# Redesigning a nanobody against hnRNP M

The target was an RRM domain of human heterogeneous nuclear ribonucleoprotein M (hnRNP M).

Target sequence: STVFVANLDYKVGWKKLKEVFSMAGVVVRADILEDKDGKSRGIGTVTFEQSIEAVQAISMFNGQLLFDRPMHVKMDER

Starting nanobody, numbered sequentially along the chain: AVQLQASGGGFVQPGGSLRLSCAASGFTFEVLFDGWFRQAPGKEREFVSSIDGSGSITNYADSVKGRFTISRDNSKNTVYLQMNSLRAEDTATYYCAKLALVRSSELEMYWGQGTQVTVSS

This is the structural model for those sequences.
């Protein structure tokens, strides 16, 4: 029930990610992955309550511009 | 100033129906999605439903599927939530929201004032 989000502008924090993706469903958790220095890697995850919500989020937001960068959204298959 | 106003709430018995409306004023940005959210006392605001600008893509929380229908009337710049087969657990303040593409390709969420829905015998 988690999507992987890449190609994020460094200004995008977990709060923005959670807010935006809430249009696809109930967001349980959103995270921005950071490097060892605490800087954004331009990568995050969003966990939904239902797996169908994650699938919908991919359809809704993959390729959508955020700060002039198209988000790359795919299922987190780890 | 951008303002969203949700209306149509009220008191209804279980099994009843209500139709909520969300009207916008002062809004000039491209809207990607309109949504309905709800918040019961002591709980976090939760997603209910969303619809894209054309009306072709709709999403629903599992708890409301088959009972609630989101729709839009672009000629009136209004979004609706038809709520059927209401249950006590649907009691909450309902909020409408717009996810808009603003300057510099930023996505911003705009929230309306809530309307109370109370489902009780």
């Amino acid at each position: 029930s988690t999507v992987f989000v890449a190609n994020l502008d460094y200004k995008v924090g977990w709060k923005k990610l959670k807010e935006v993706f809430s249009m696809a469903g109930v967001v349980v958790r959103a995270d921005i992955l950071e490097d060892k220095d605490g800087k954004s890697r331009g990568i995050g995850t969003v966990t939904f309550e239902q797996s169908i919500e994650a699938v919908q989020a991919i359809s809704m937001f993959n390729g959508q511009l955020l700060f002039d960068r198209p988000m790359h959204v795919k299922m987190d298959e780890r | 100033a951008v303002q969203l106003q949700a209306s149509g709430g009220g008191f209804v018995q279980p099994g009843g129906s209500l139709r909520l409306s969300c009207a916008a004023s002062g809004f000039t940005f491209e809207v990607l999605f309109d949504g309905w959210f709800r918040q019961a006392p002591g709980k976090e605001r939760e997603f209910v439903s969303s619809i894209d600008g054309s009306g072709s893509i709709t999403n629903y929380a599992d708890s409301v599927k088959g009972r609630f229908t989101i729709s839009r009337d672009n000629s009136k710049n209004t979004v609706y939530l038809q709520m059927n087969s209401l249950r006590a657990e649907d009691t909450a303040t309902y909020y409408c929201a717009k996810l808009a593409l603003v300057r510099s390709s930023e996505l911003e969420m705009y929230w309306g004032q809530g309307t109370q829905v109370t489902v009780s015998s």

All structures and substitution effects described here were predicted computationally, not measured.

## Trial 1: S50F, S105L, E106L

Together, S50F, S105L and E106L ranked far worse than the starting nanobody, which remained the template. Originally, S50 in CDR2 hydrogen-bonded to the backbone of target M23, while S105 and E106 in CDR3 lay against target F67. With these polar residues made hydrophobic, the nanobody could not be placed reliably, so no particular contact could be blamed.

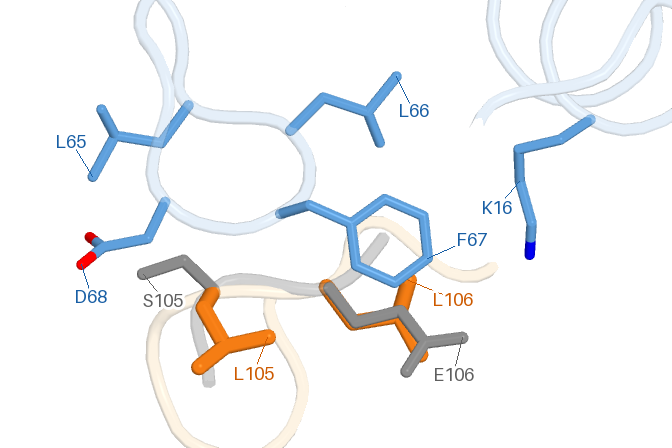
S105L and E106L near target F67 and D68, with old side chains in gray, new ones in orange and target residues in blue. In every panel, a dashed line is a polar contact in that particular model; some don't hold up in repeat predictions, and the text doesn't count them.

## Trial 2: F33Y, S105G

F33Y with S105G left the ranking about the same, and neither was kept. In CDR1, Y33 still rested on target M23 and M60, though no longer on F61. G105 gave up serine's hydrogen bond to target D68 but preserved the backbone pairing with F67, suggesting that the serine side chain was dispensable.

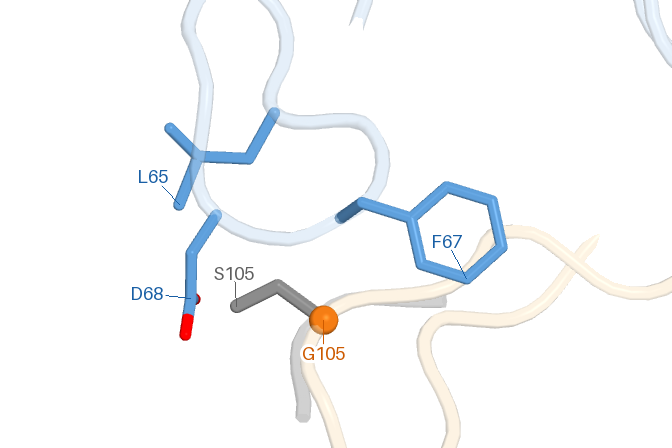
S105G beside target L65, F67 and D68.

## Trial 3: F29Y, S105N

Predicted binding was essentially unchanged by F29Y and S105N, so the template stayed. Neither aromatic residue at position 29 in CDR1 made lasting contact with the target. N105 paired its backbone with target L65 instead of F67, hinting that CDR3 could sit along this stretch in more than one way.

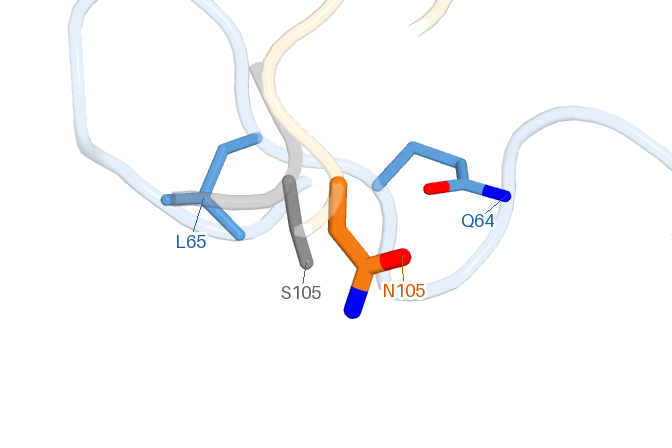
S105N near target Q64 and L65, with the old binder overlaid on the new pose.

## Trial 4: F33Y, R103S, E106N

The combination of F33Y, R103S and E106N was predicted to boost binding greatly and became the template. E106 had simply leaned on target F67, whereas N106 hydrogen-bonded to the backbone of F67 and D68 and to the D68 side chain. A neutral amide can donate hydrogen bonds, and it avoids the repulsion glutamate would face near an aspartate.

Y33 again touched target M23 and M60, and position 103 had no steady contact before or after. Elsewhere, binder L107 reached target F61, and framework E44 formed a salt bridge with target K18. N106 offered the most plausible explanation, although its effect was not isolated.

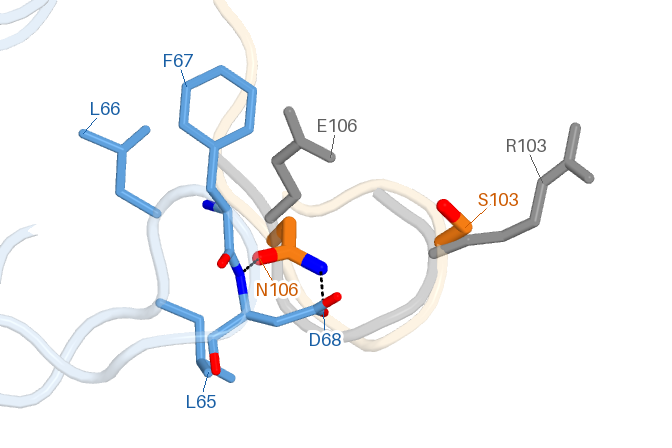
E106N and R103S with target L65 through D68, the old binder overlaid on the new pose.

## Trial 5: D52S, N106D

D52S and N106D ranked worse and were dropped. Position 52 in CDR2 had no persistent target contact either way. D106 traded asparagine's hydrogen bonds with target F67 and D68 for a salt bridge to target K16 and packing against F67. Aspartate has nearly the same shape as asparagine but lacks its donor group, and the new charge pair apparently did not compensate.

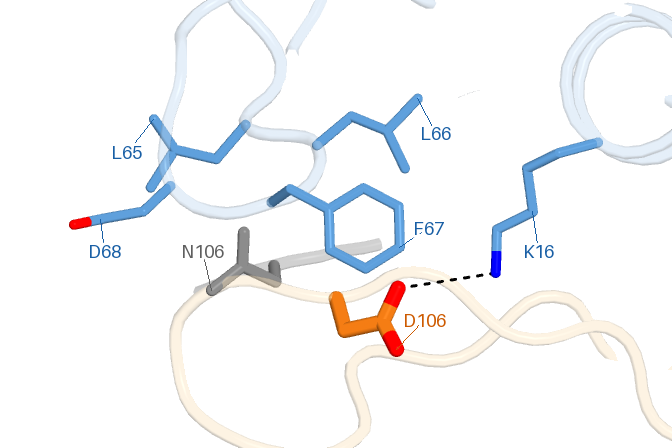
N106D with target K16, F67 and D68.

## Trial 6: G35Y, S105L, M109N

Introducing G35Y, S105L and M109N was predicted to destabilize the complex severely, leaving the template unchanged. G35 had only grazed target M23, while M109 lay across target E19 and M23. The variant adopted a different pose, with Y35 on target M23, M60 and F61, L105 against target K11, and N109 hydrogen-bonded to target E19. Added bulk at 35 or lost hydrophobic packing at 109 may have disfavored the earlier arrangement.

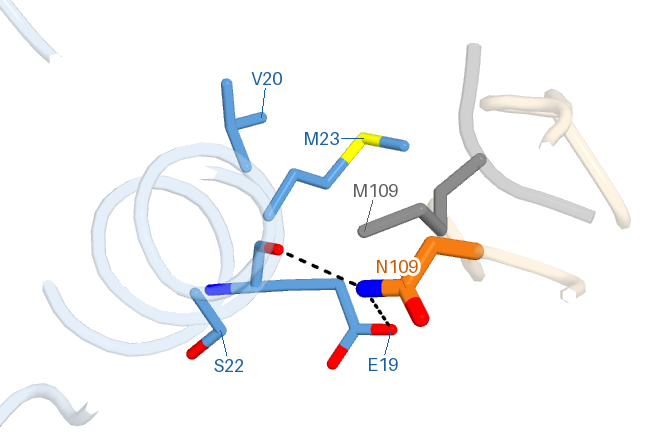
M109N beside target E19, S22 and M23.

## Trial 7: S105L, L107S

The variant carrying S105L and L107S ranked far worse and was discarded. L107 had nestled against target F61 and Q64 and paired its backbone with L65. S107 lost all of this, and its backbone bonded to target K16 instead. L105 gained packing on target F67 and D68, but that seemingly could not replace a hydrophobic anchor at 107.

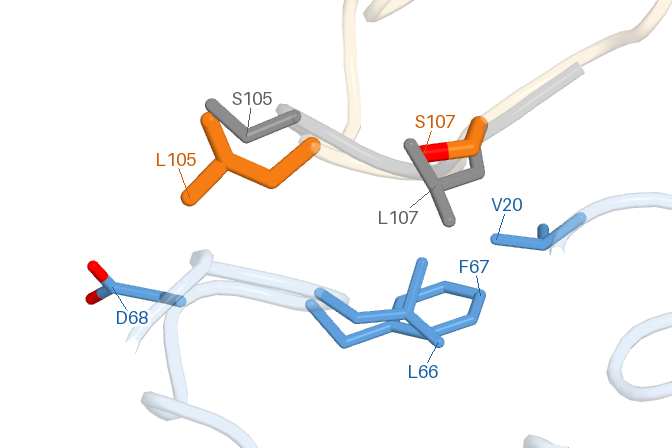
L107S and S105L near target V20, L66, F67 and D68, with the old binder overlaid on the new pose.

## Trial 8: L32F, S105G

L32F and S105G were predicted to stabilize the complex, and both entered the template. Where L32 in CDR1 had only brushed target Q64, the larger F32 ring spread over M60, F61 and Q64. Position 105 stayed at the fringe of target L65, while neighboring N106 added packing on target L65 and F67. Better coverage of the hydrophobic patch was the likelier cause, though glycine's flexibility may have helped CDR3 settle.

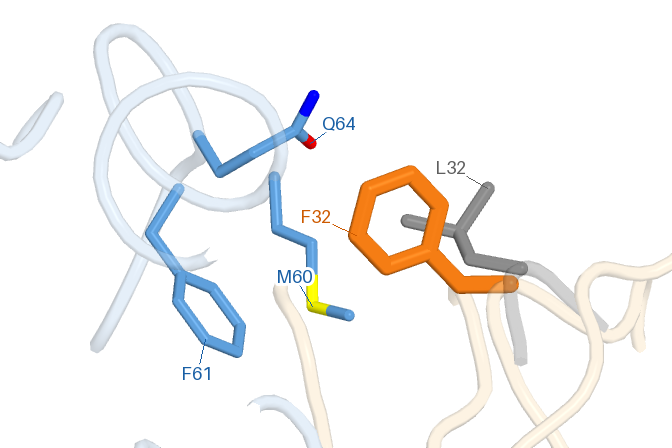
L32F against target M60, F61 and Q64.

## Trial 9: F32I, Y33F

With F32I and Y33F, predicted binding diminished sharply, and the template stood. I32 retained only target M60, losing F61 and Q64. F33 still touched target M23 and M60 and added A24, but the pose shifted and framework F47 came off target M23. A short, branched isoleucine probably could not span the surface that the flat ring had covered, although losing the tyrosine hydroxyl may also have mattered.

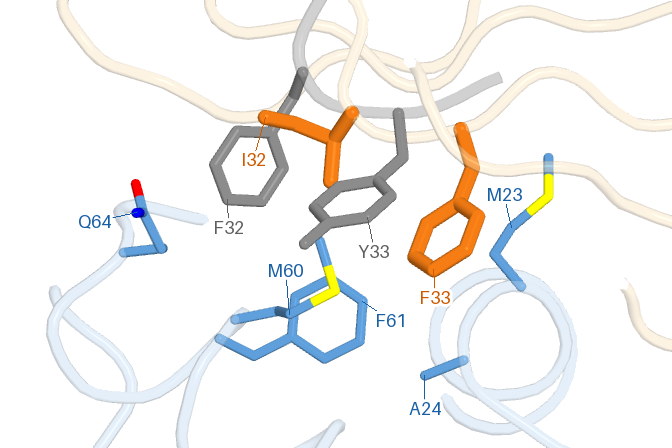
Y33F and F32I with target M23, M60, F61 and Q64.

## Trial 10: V31T, I57T

V31T plus I57T ranked slightly better and was carried forward as the template. Both substitutions replaced a hydrophobic side chain with polar threonine, in CDR1 and CDR2 respectively. Neither position engaged the target consistently before or after, so the contacts did not explain this small gain.

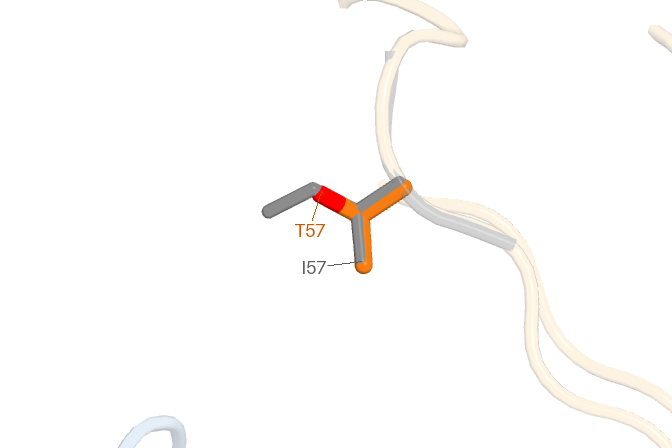
I57T, with no target residue near enough to be shown.

## Trial 11: F32L, N106D

Pairing F32L with N106D was predicted to diminish binding, and neither was retained. L32 reached target Q64 but no longer M60 or F61. As in trial 5, D106 formed a salt bridge with target K16 and abandoned the hydrogen bonds to F67 and D68. Either loss could have contributed.

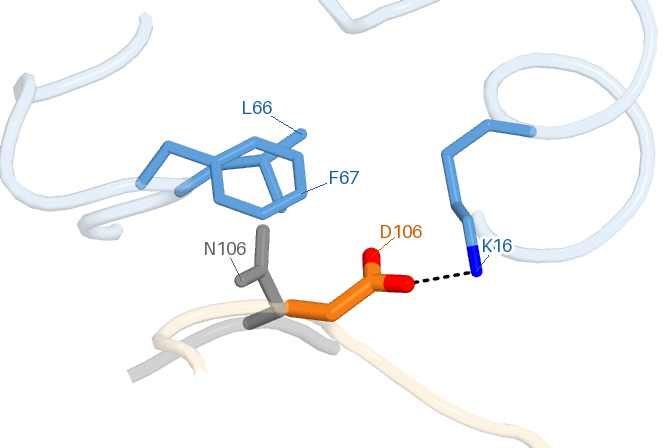
N106D near target K16, L66 and F67, with the old binder overlaid on the new pose.

## Trial 12: K98W, M109K

The CDR3 substitutions K98W and M109K ranked far worse and were set aside. Position 98 only skimmed target M23 with either residue. K109 kept methionine's contacts and added hydrogen bonds to target S22 and the E19 backbone, yet formed no salt bridge with E19. Binder N106 also lost packing on target F67 and D68. Placing a charge against hydrophobic target M23 may have been costly, or the bulky tryptophan may have disturbed the loop.

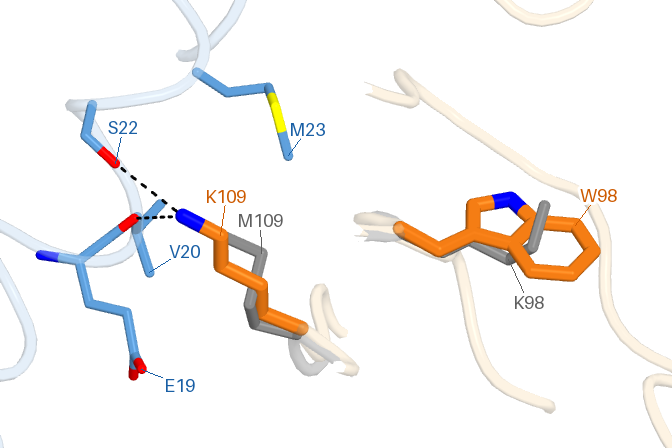
M109K and K98W near target E19, S22 and M23.

## Trial 13: S50W, N106L, L107I

S50W, N106L and L107I were predicted to destabilize the complex greatly, so the template was kept. No reliable pose emerged to compare with the old contacts. On chemical grounds, leucine could not reproduce the N106 side-chain hydrogen bonds to target F67 and D68. Tryptophan may also have been too large for the place S50 occupied beside target M23.

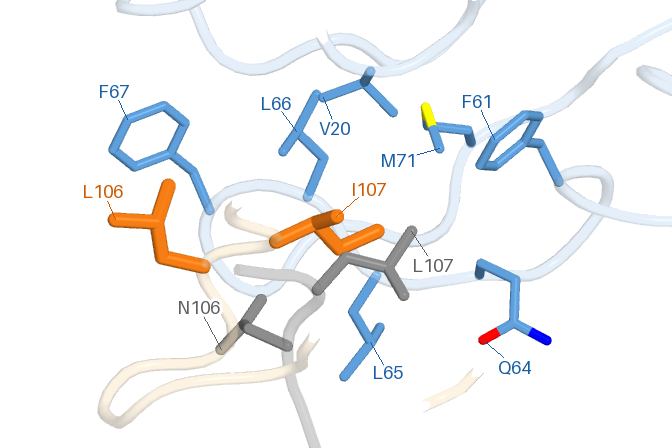
L107I and N106L with target F61, Q64, L65 and F67.

## Trial 14: S104K, L107F

Predicted binding diminished steeply with S104K and L107F, and both were rejected. Position 104 remained marginal to target L65 and D68. F107 touched more of the target than leucine had, extending to V20, L66 and M71, but lost the backbone pairing with L65. Next door, N106 lost its hydrogen bonds to target D68. The larger ring may have gained its packing by pulling CDR3 out of alignment.

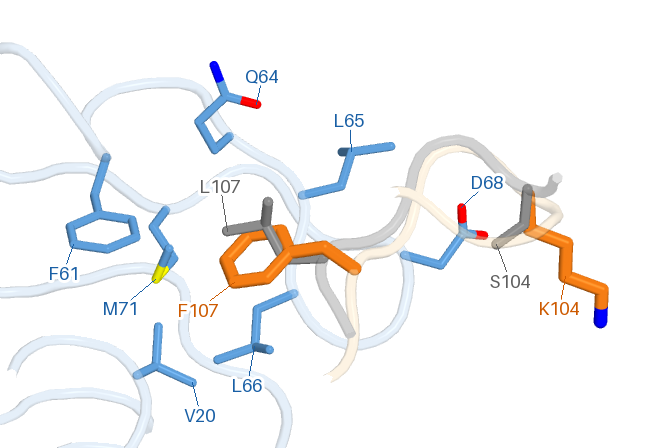
L107F and S104K among target V20, F61, L65, D68 and M71.

## Trial 15: S50L, N59Y

In CDR2, S50L and N59Y ranked worse and were not adopted. N59 had hardly reached the target, whereas Y59 lay along target I52, E53 and Q56 and hydrogen-bonded to E53. L50, however, exchanged serine's hydrogen bond to the target M23 backbone for contact with A24, and binder F32 lost target F61. These central losses appeared to outweigh the gains at the edge.

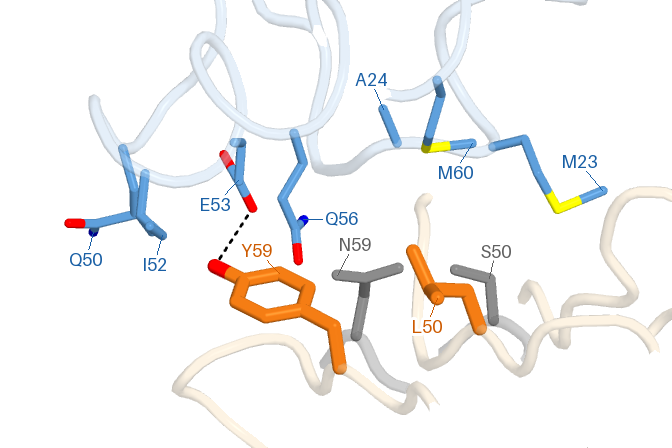
N59Y and S50L with target M23, A24, I52, E53 and Q56.

## Trial 16: N106T, M109R

N106T with M109R was predicted to destabilize the complex strongly, and the template held. The nanobody took a different pose, in which T106 had no steady target contact. R109 still touched target M23 and bonded to the S22 backbone, but left E19. This fitted a preference for asparagine at 106 and methionine at 109, without separating the two effects.

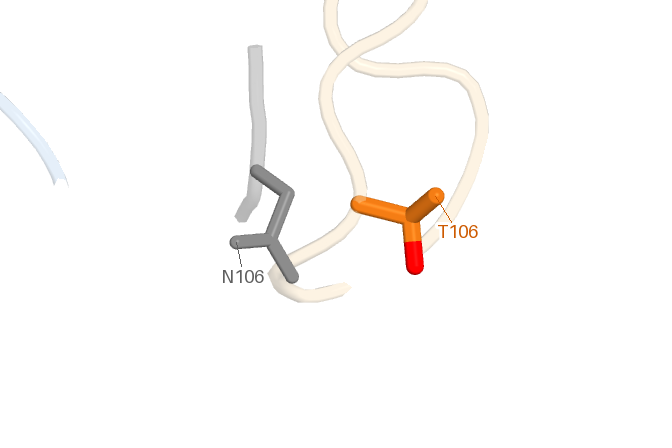
N106T with the old binder overlaid on the new pose and no target residue near enough to be shown.

## Trial 17: Y33F, T57I, N106S

Combining Y33F, T57I and N106S ranked worse, leaving the template in place. F33 matched tyrosine's contacts with target M23 and M60, and position 57 still had no steady partner. S106 kept hydrogen bonds to target D68 but lost the one to the F67 backbone, along with packing on both residues. Serine seemed only a partial substitute for the longer asparagine, though the two reversions may have contributed.

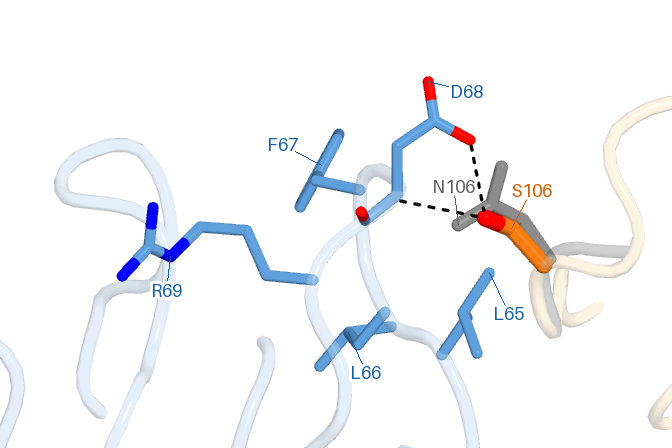
N106S beside target L65, F67 and D68.

## The best design and what the target wants

The best design came from trial 10 and ranked far better than the start. It carried V31T, L32F, F33Y, I57T, R103S, S105G and E106N.

Final sequence: AVQLQASGGGFVQPGGSLRLSCAASGFTFETFYDGWFRQAPGKEREFVSSIDGSGSTTNYADSVKGRFTISRDNSKNTVYLQMNSLRAEDTATYYCAKLALVSSGNLEMYWGQGTQVTVSS

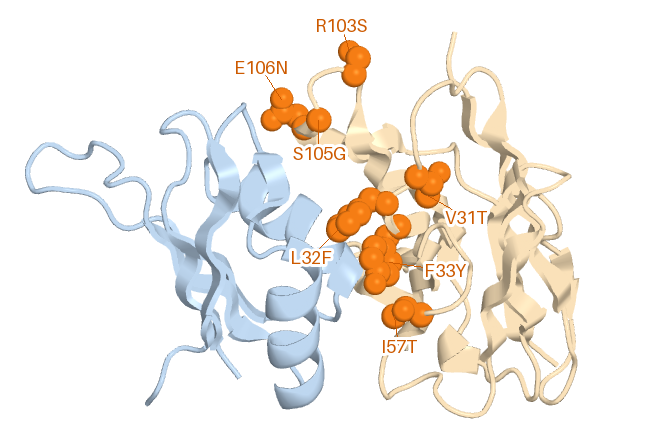
The final complex, with the target in pale blue, the binder in pale orange and side chains that differ from the start as orange spheres.

The predictions favored hydrophobic coverage of target M23, M60 and F61. Binder F32 and Y33 supplied aromatic rings, supported by F37, F47, L99 and M109. Phenylalanine at 32 fared better than leucine or isoleucine, while the case for tyrosine over phenylalanine at 33 was less clear. Small, polar S50 bonded to the target M23 backbone, and framework E44, D62 and W111 met target K18, Q50 and E19, respectively.

Along target L65 to D68, the predictions favored a neutral hydrogen-bond donor at binder position 106, with asparagine the best of those tried. Beside it, leucine at 107 packed on target F61 while preserving the backbone pairing with L65.

Because substitutions were always tried in groups, these preferences remain inferences. The predictions favored avoiding bulky residues at 35 and 50, acidic or hydrophobic ones at 106, much smaller or larger ones at 107, and polar or charged ones at 109, even when they brought new contacts.